# Side-chain replacements in a nanobody against a HicA toxin

The target is a bacterial toxin of the HicA family, part of a toxin–antitoxin addiction module. The site spans a set of β-strands and a neighbouring helical stretch, with nonpolar side chains set among lysines and other polar residues.

Target sequence: MKTPVLKSNQVVKKLKRAGFCKYHQKGSHLVMKHESDKRMCVVPIHQGKDIPRPTLKNIIAKQAKLSIKEFINL

Starting nanobody (VHH) sequence: QVQLQESGGGLVQAGGSLRLSCTTSGFTSSIFALSWFRQAPGEEREFVGRIIPLINLTRYADSVKGRFTISRDNAKNTFYLQMNSLKTEDTAVYYCAAAVLFIDSDYWGQGTQVTVSS

A model of the two together, with the target as the first chain:
């Protein structure tokens, strides 16, 4: 299943549904922490622009430890 | 070119202390995480601890919690592993590793040997 094309706000919303909360922002990077485990994600915040697919794949798979299918269904 | 260089390994008696250093250079993108791993002969590499530089957050494996501490000196591009109350079970090659934001591959140092004698 192919990595979707999404904007920063859409990715943040899906990560919230997965149990991540906003924790800290430094410049254009939002740090999100999972409320019940040790996972963390960094999401680039660029208003109105899509997150590049390789970056989003890294966020989903490496950082959030989710499959693309799981992430899409959030 | 990206480099990580460990130093500070050696021989120490059980109950003693040792400080490892990892100097980073050549990074053009933000580092997401700086970690220490260790590997004893014939064993798989084991997570020891990690710092997330953006928020200065540390996390440790249960086996070292309360004994080991990670810190950084940003001016020297160096992060440290302070190892206290060392046990013979801590004997291993210690590696530092860097995860760069949005890059799938981690960068690794060559390792430094720590030997804890009884």
């Amino acid at each position: 299943m192919k990595t979707p094309v999404l904007k920063s706000n859409q990715v943040v919303k899906k990560l919230k549904r997965a149990g991540f909360c906003k924790y800290h922002q430094k410049g254009s990077h939002l740090v999100m922490k999972h409320e019940s485990d040790k996972r963390m994600c960094v999401v680039p915040i660029h208003q109105g622009k899509d997150i590049p697919r390789p970056t989003l794949k890294n966020i989903i798979a490496k950082q959030a430890k989710l499959s693309i299918k799981e992430f899409i269904n959030l | 070119q990206v480099q990580l260089q460990e130093s500070g390994g050696g021989l120490v008696q059980a109950g003693g202390s040792l400080r490892l250093s990892c100097t980073t250079s050549g990074f053009t993108s933000s580092i997401f995480a700086l970690s220490w791993f260790r590997q004893a002969p014939g064993e798989e590499r084991e997570f020891v601890g990690r710092i997330i530089p953006l928020i200065n957050l540390t996390r440790y494996a249960d086996s070292v919690k309360g004994r080991f501490t990670i810190s950084r000196d940003n001016a020297k591009n160096t992060f440290y592993l302070q190892m206290n109350s060392l046990k013979t079970e801590d004997t291993a090659v210690y590696y530092c590793a860097a995860a760069v934001l949005f890059i799938d591959s981690d960068y690794w140092g060559q390792g430094t040997q720590v030997t804890v004698s009884s």

All structures and binding effects here are computed, and none is measured. Numbering is sequential along each chain, with no antibody scheme applied. Each design is made from, and compared with, the best so far, which we call the baseline.

At the start, the nanobody's CDR2 lies against the target's strands, and F32 of CDR1 touches target V42. CDR3 reaches from strands to helix, where its D106 forms a salt bridge with target K62.

## The nonpolar contacts of the three loops

The F32I variant, in CDR1, is predicted to bind the target worse than the starting design. The phenylalanine rests on target V42, whereas the isoleucine cannot be placed reliably. Both are hydrophobic, so the reach and flat shape of the ring probably matter. F32 stays.

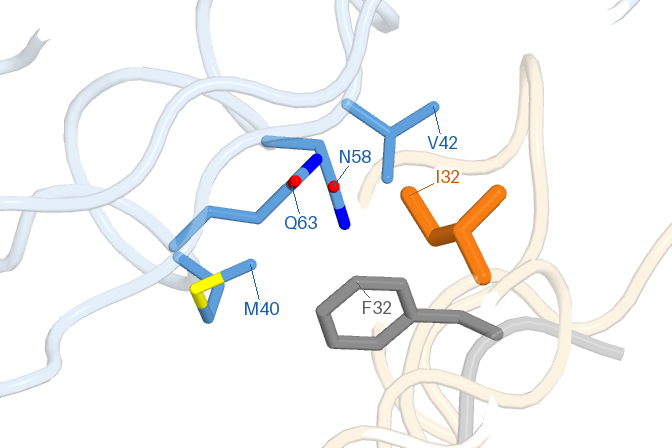
F32I near target M40, V42, N58 and Q63, with the old side chain gray, the new one orange and target residues blue. Throughout, dashed lines are the polar contacts of just the one model drawn; some don't hold up in repeat predictions, and the text doesn't count them.

When it comes to L57F in CDR2, predicted binding stays about where it was. Either side chain lies against target M40, and the nanobody's F32 now reaches that methionine too. There seems to be room for a ring but no clear reward, so the baseline keeps leucine.

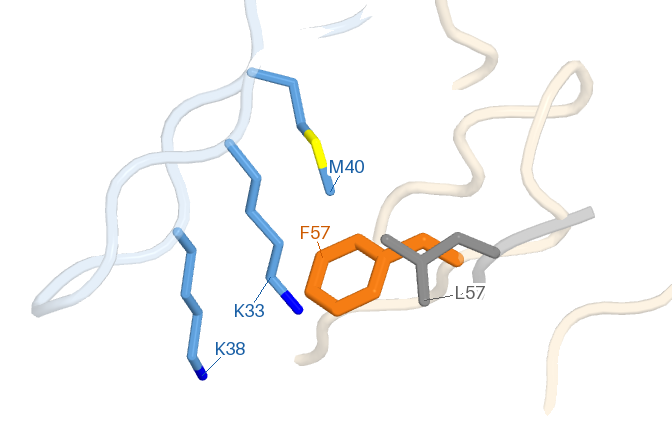
L57F beside target K33, K38 and M40.

For F102L in CDR3, the consequence for modelled complex formation is a loss. The phenylalanine spans target V42 and P44 on the strand side and T55 and I59 on the helix, while the leucine has no dependable position. A smaller side chain may be unable to cover both surfaces, and F102 is retained.

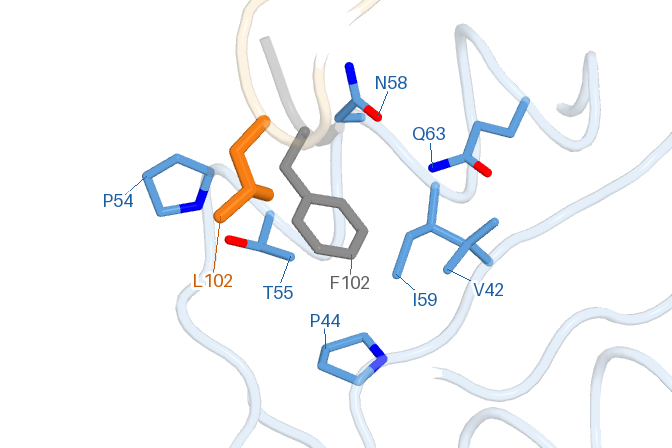
F102L laid onto the earlier design's pose, with target residues including V42, P44, T55 and I59.

The I55Y variant, in CDR2, is also expected to bind worse. Isoleucine fits against target Y23, H24 and V31, but the model leaves the tyrosine's placement uncertain. Its long, rigid side chain may be too bulky for this patch, and the baseline is unchanged.

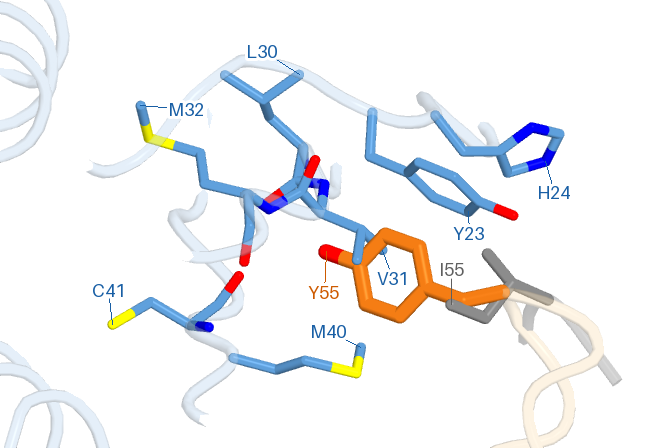
I55Y superposed on the earlier design's pose, near target Y23, H24, V31 and M40.

With I55V, predicted binding gets better. Valine keeps the contacts with target Y23, H24 and V31 and adds M40, despite being one carbon smaller. Perhaps the compact branched side chain lets the loop settle more comfortably on the strands. This design becomes the baseline.

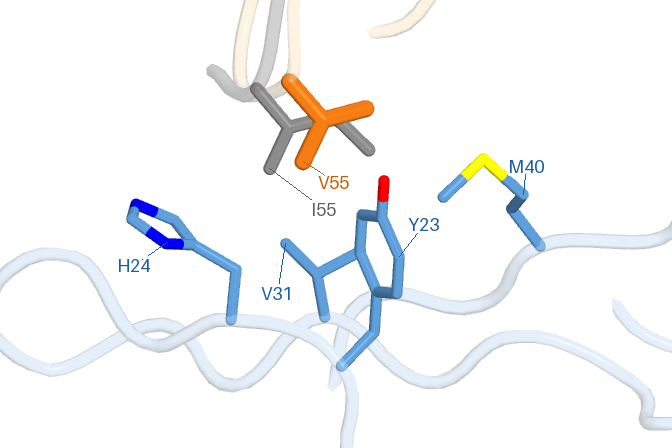
I55V among target Y23, H24, V31 and M40.

Combining F32G, V55D and F102E, one in each CDR, brings a large loss in computed binding. The old residues together cover target Y23, H24, V31, M40, V42, P44, T55 and I59, and none of the new ones can be positioned with confidence. Removing a ring and putting carboxylates against largely nonpolar surfaces is probably costly, though we cannot divide the loss among the replacements. None is kept.

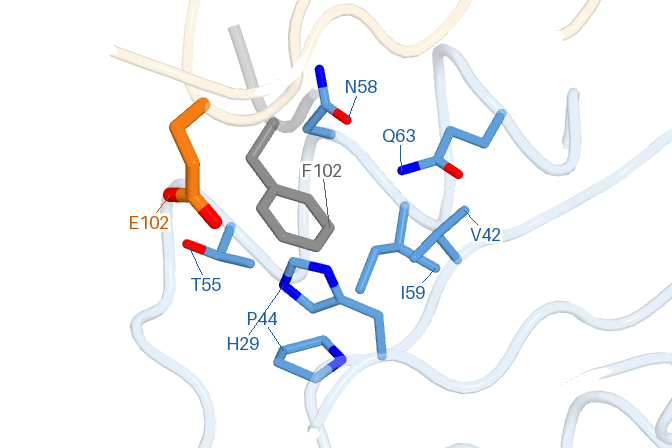
F102E laid onto the earlier design's pose, with target residues including V42, P44, T55 and I59.

## Helix and strand: around target N58 and M40

The D104G variant, in CDR3, is predicted to bind worse. The aspartate hydrogen-bonds to target N58 and makes a backbone hydrogen bond with target K62, while glycine yields no trustworthy arrangement. Losing the carboxylate that partners the asparagine is a plausible cause, and glycine may also loosen the loop. D104 stays.

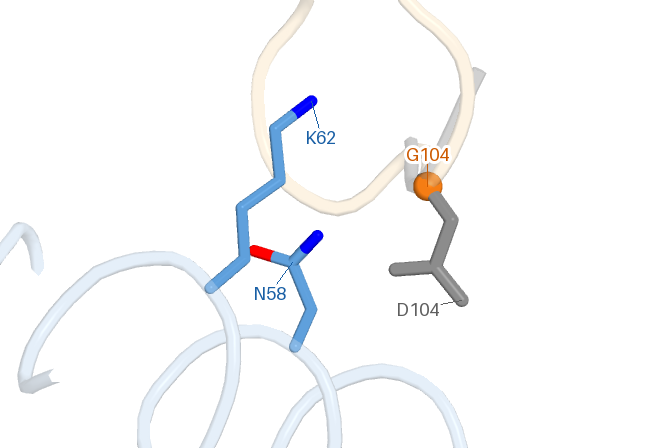
D104G next to target N58 and K62.

Now, when it comes to I52F in CDR2, modelled binding gets much better. Both residues lean on target M40, but elsewhere the nanobody's F32 gains target Q63 and its L57 gains target K33. Aromatic rings pair well with methionine's polarizable sulfur, and the added contacts suggest that the neighbouring side chains also seat better. The baseline now carries I52F and I55V.

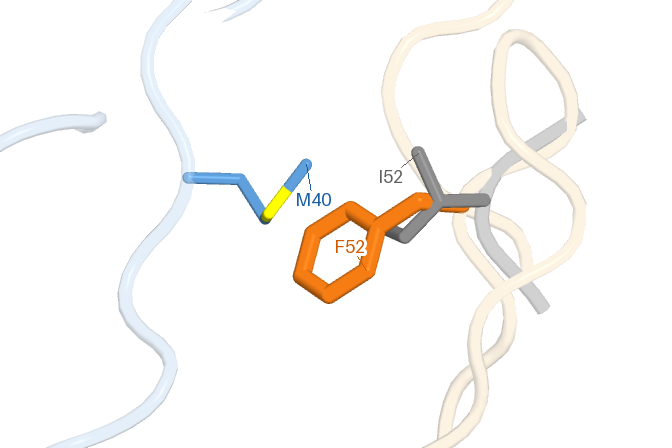
I52F beside target M40.

## Where the strands meet the helix

The consequence of F102W for predicted binding is a loss. Tryptophan keeps the phenylalanine's contacts with target V42, P44, T55 and I59, adds target H29 and N58, and hydrogen-bonds to the backbone of V42. The contacts do not explain the result, although fitting the larger ring system might cause strain. The replacement is dropped.

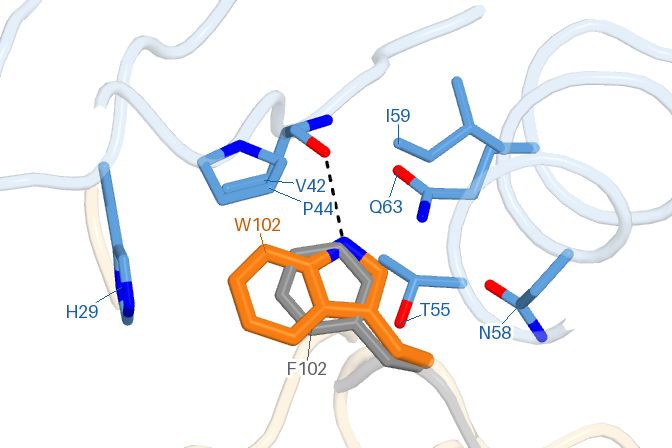
F102W among target H29, V42, P44, T55, N58 and I59.

The F102V variant is computed to bind far worse. Where phenylalanine bridges strand and helix, valine has no well-defined placement. Taken with the leucine result, this suggests that a short aliphatic side chain leaves too much of the junction unfilled. The baseline keeps F102.

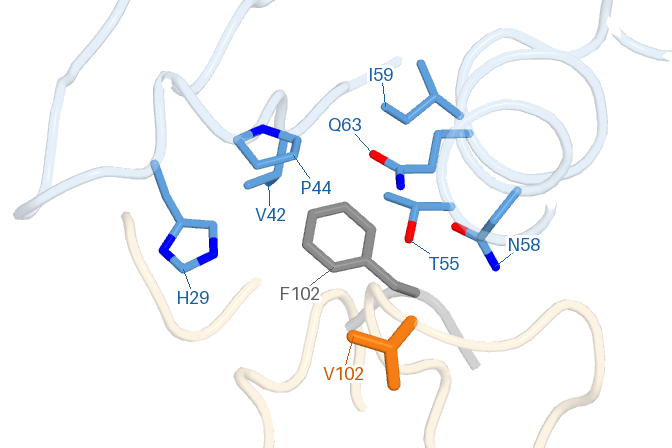
F102V with target residues including V42, P44, T55 and I59.

With F32H, predicted binding gets worse. In this baseline the phenylalanine touches target M40, V42 and Q63. Histidine keeps M40 and Q63 and hydrogen-bonds to the M40 backbone, but it gives up V42, and the nanobody's L101 loses target H29. The new bond apparently does not make up for a smaller, more polar ring, so F32 remains.

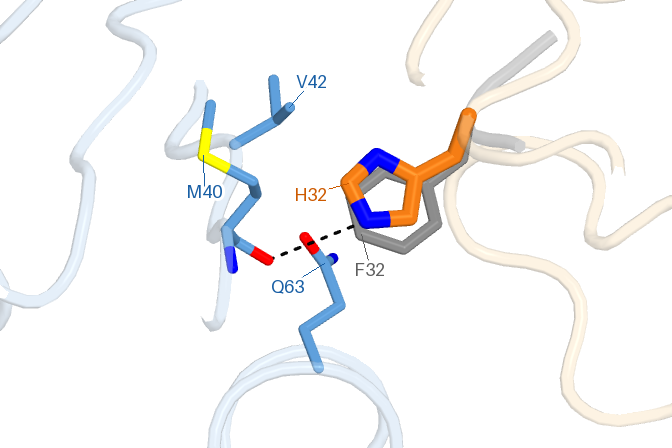
F32H beside target M40, V42 and Q63.

## The lysine-bearing flanks

For D104L, the modelled effect on complex formation is a loss. Leucine preserves the backbone hydrogen bond with target K62, but only rests against target N58, to which aspartate hydrogen-bonds. Glycine and leucine both lack the carboxylate, which points to that polar interaction as the useful feature. D104 is kept.

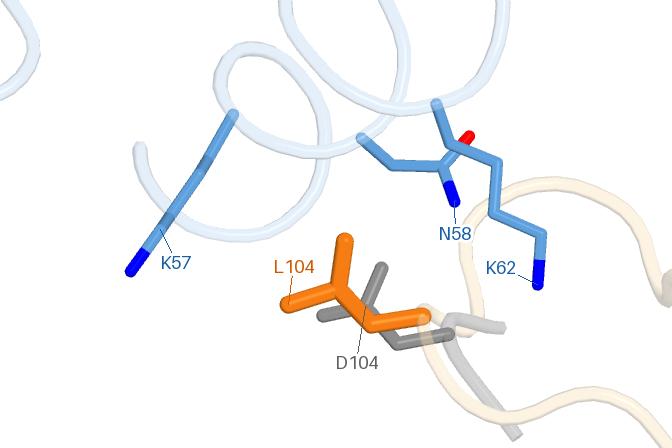
D104L near target K57, N58 and K62.

The variant combining L57F in CDR2 with V100L and S105Q in CDR3 is predicted to bind better. At position 57, the ring keeps target K33 and M40 and trades target Y23 for K38, perhaps lying along the nonpolar stems of the lysines. Nanobody position 100 has no persistent target contact before or after, and position 105 only grazes target K62 in either form.

Meanwhile, the nanobody's L101 loses target H29, and its I103 loses a backbone hydrogen bond with target K62. The contacts offer no clear explanation, and since L57F alone made little difference on an earlier baseline, no single replacement can take the credit. All three enter the new baseline.

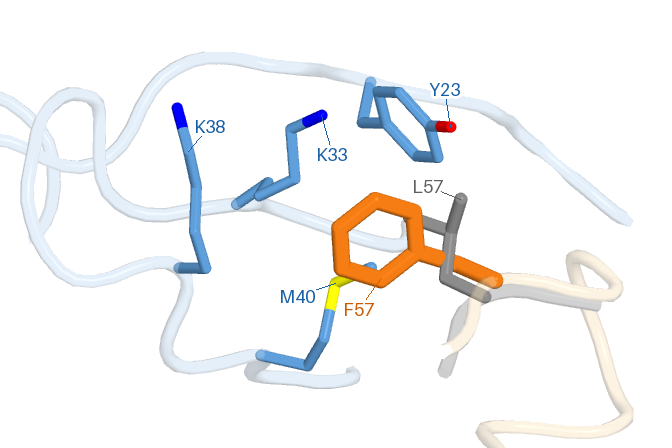
L57F with target Y23, K33, K38 and M40.

## CDR3 and CDR1 around target V42

When it comes to F102Y, computed binding stays about level. Tyrosine retains target V42, P44, T55 and I59, and adds a contact with target H29 and a hydrogen bond to the V42 backbone. Tryptophan makes those additions too, so the likelier reason tyrosine is tolerated is that its ring matches phenylalanine's in size. The baseline does not change.

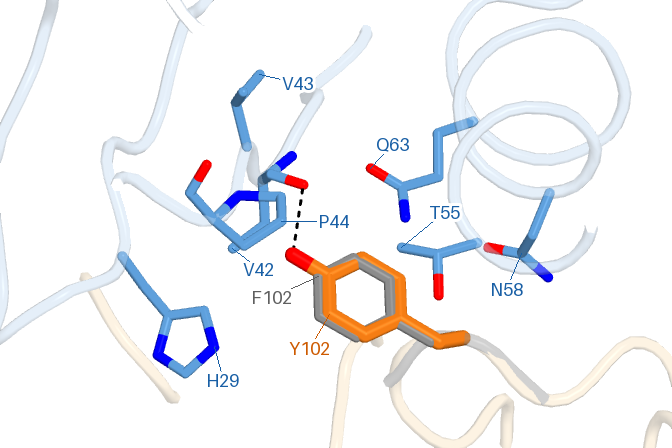
F102Y with target residues including H29, V42, P44 and T55.

I103P, in CDR3, brings a large loss in predicted complex formation. In this baseline the isoleucine makes a backbone hydrogen bond with target N58, which proline hardly reaches. The nanobody's F102 also loses target V42 and I59, and its D104 now leans on target N58 and K62 but no longer hydrogen-bonds to N58. Proline has no amide hydrogen and restricts the backbone, so it probably displaces both neighbours. I103 stays.

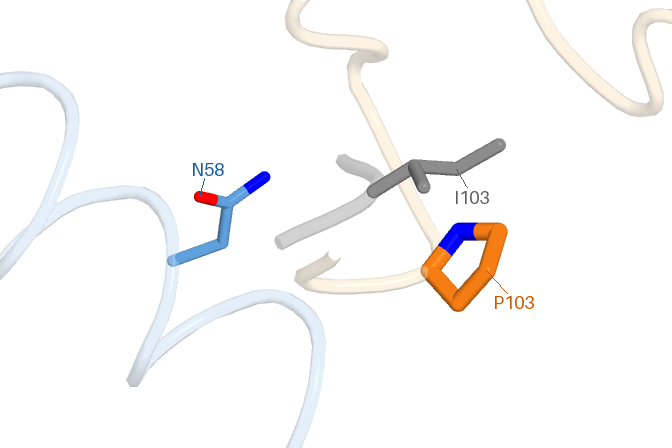
I103P beside target N58.

The F32Y variant is expected to bind about as well as the baseline. Tyrosine keeps the contacts with target M40, V42 and Q63 and adds a hydrogen bond to the M40 backbone. Set against isoleucine and histidine, this suggests that the six-membered ring is what counts, while the new bond may merely repay the hydroxyl's loss of water. F32 is retained.

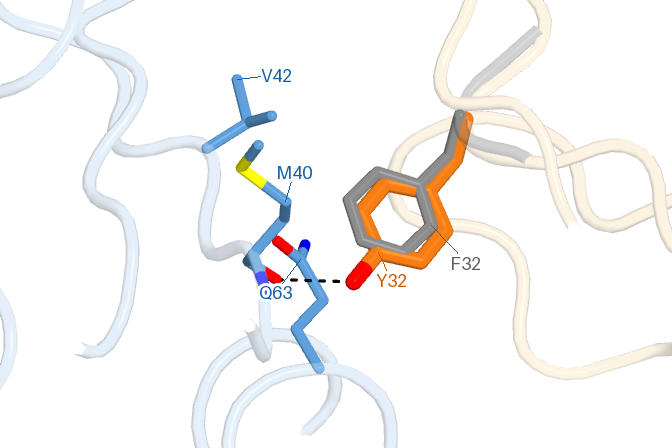
F32Y beside target M40, V42 and Q63.

## The interface as a whole

The best design of the series carries I52F, I55V, L57F, V100L and S105Q. It is predicted to bind far better than the start, and its interface is modelled with confidence.

Final nanobody sequence: QVQLQESGGGLVQAGGSLRLSCTTSGFTSSIFALSWFRQAPGEEREFVGRIFPLVNFTRYADSVKGRFTISRDNAKNTFYLQMNSLKTEDTAVYYCAAALLFIDQDYWGQGTQVTVSS

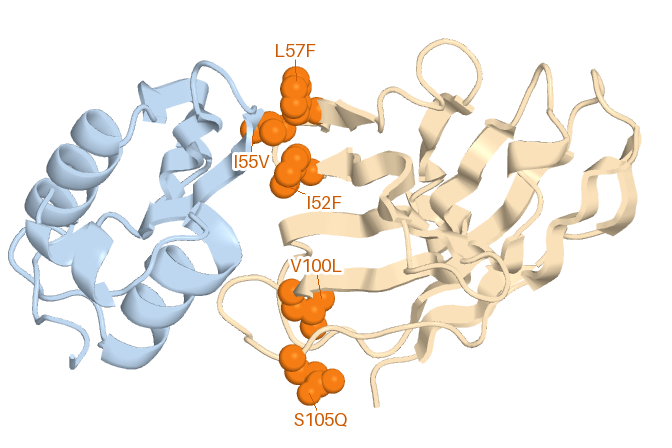
The whole final complex, with the target pale blue, the nanobody pale orange and side chains that differ from the start as orange spheres.

On the target's strands, the predictions favor aromatic rings gathered around M40: phenylalanine at nanobody position 52, and phenylalanine or tyrosine at 32. Phenylalanine also suits position 57, though its predicted advantage appears only in the design that adds L100 and Q105. Position 55 does best with a compact valine against target Y23, H24 and V31.

In CDR3, they favor phenylalanine or tyrosine at 102 to span strand and helix, a backbone at 103 that is free to hydrogen-bond, and aspartate at 104 facing target N58. The salt bridge from nanobody D106 to target K62 persists, although no replacement tests it.

The models argue against aliphatic residues or tryptophan at 102, isoleucine or histidine at 32, tyrosine at 55, proline at 103 and loss of the carboxylate at 104, as well as stripping and charging several nonpolar contacts at once. At positions 32 and 102, they favor a ring of suitable size over an extra hydrogen bond.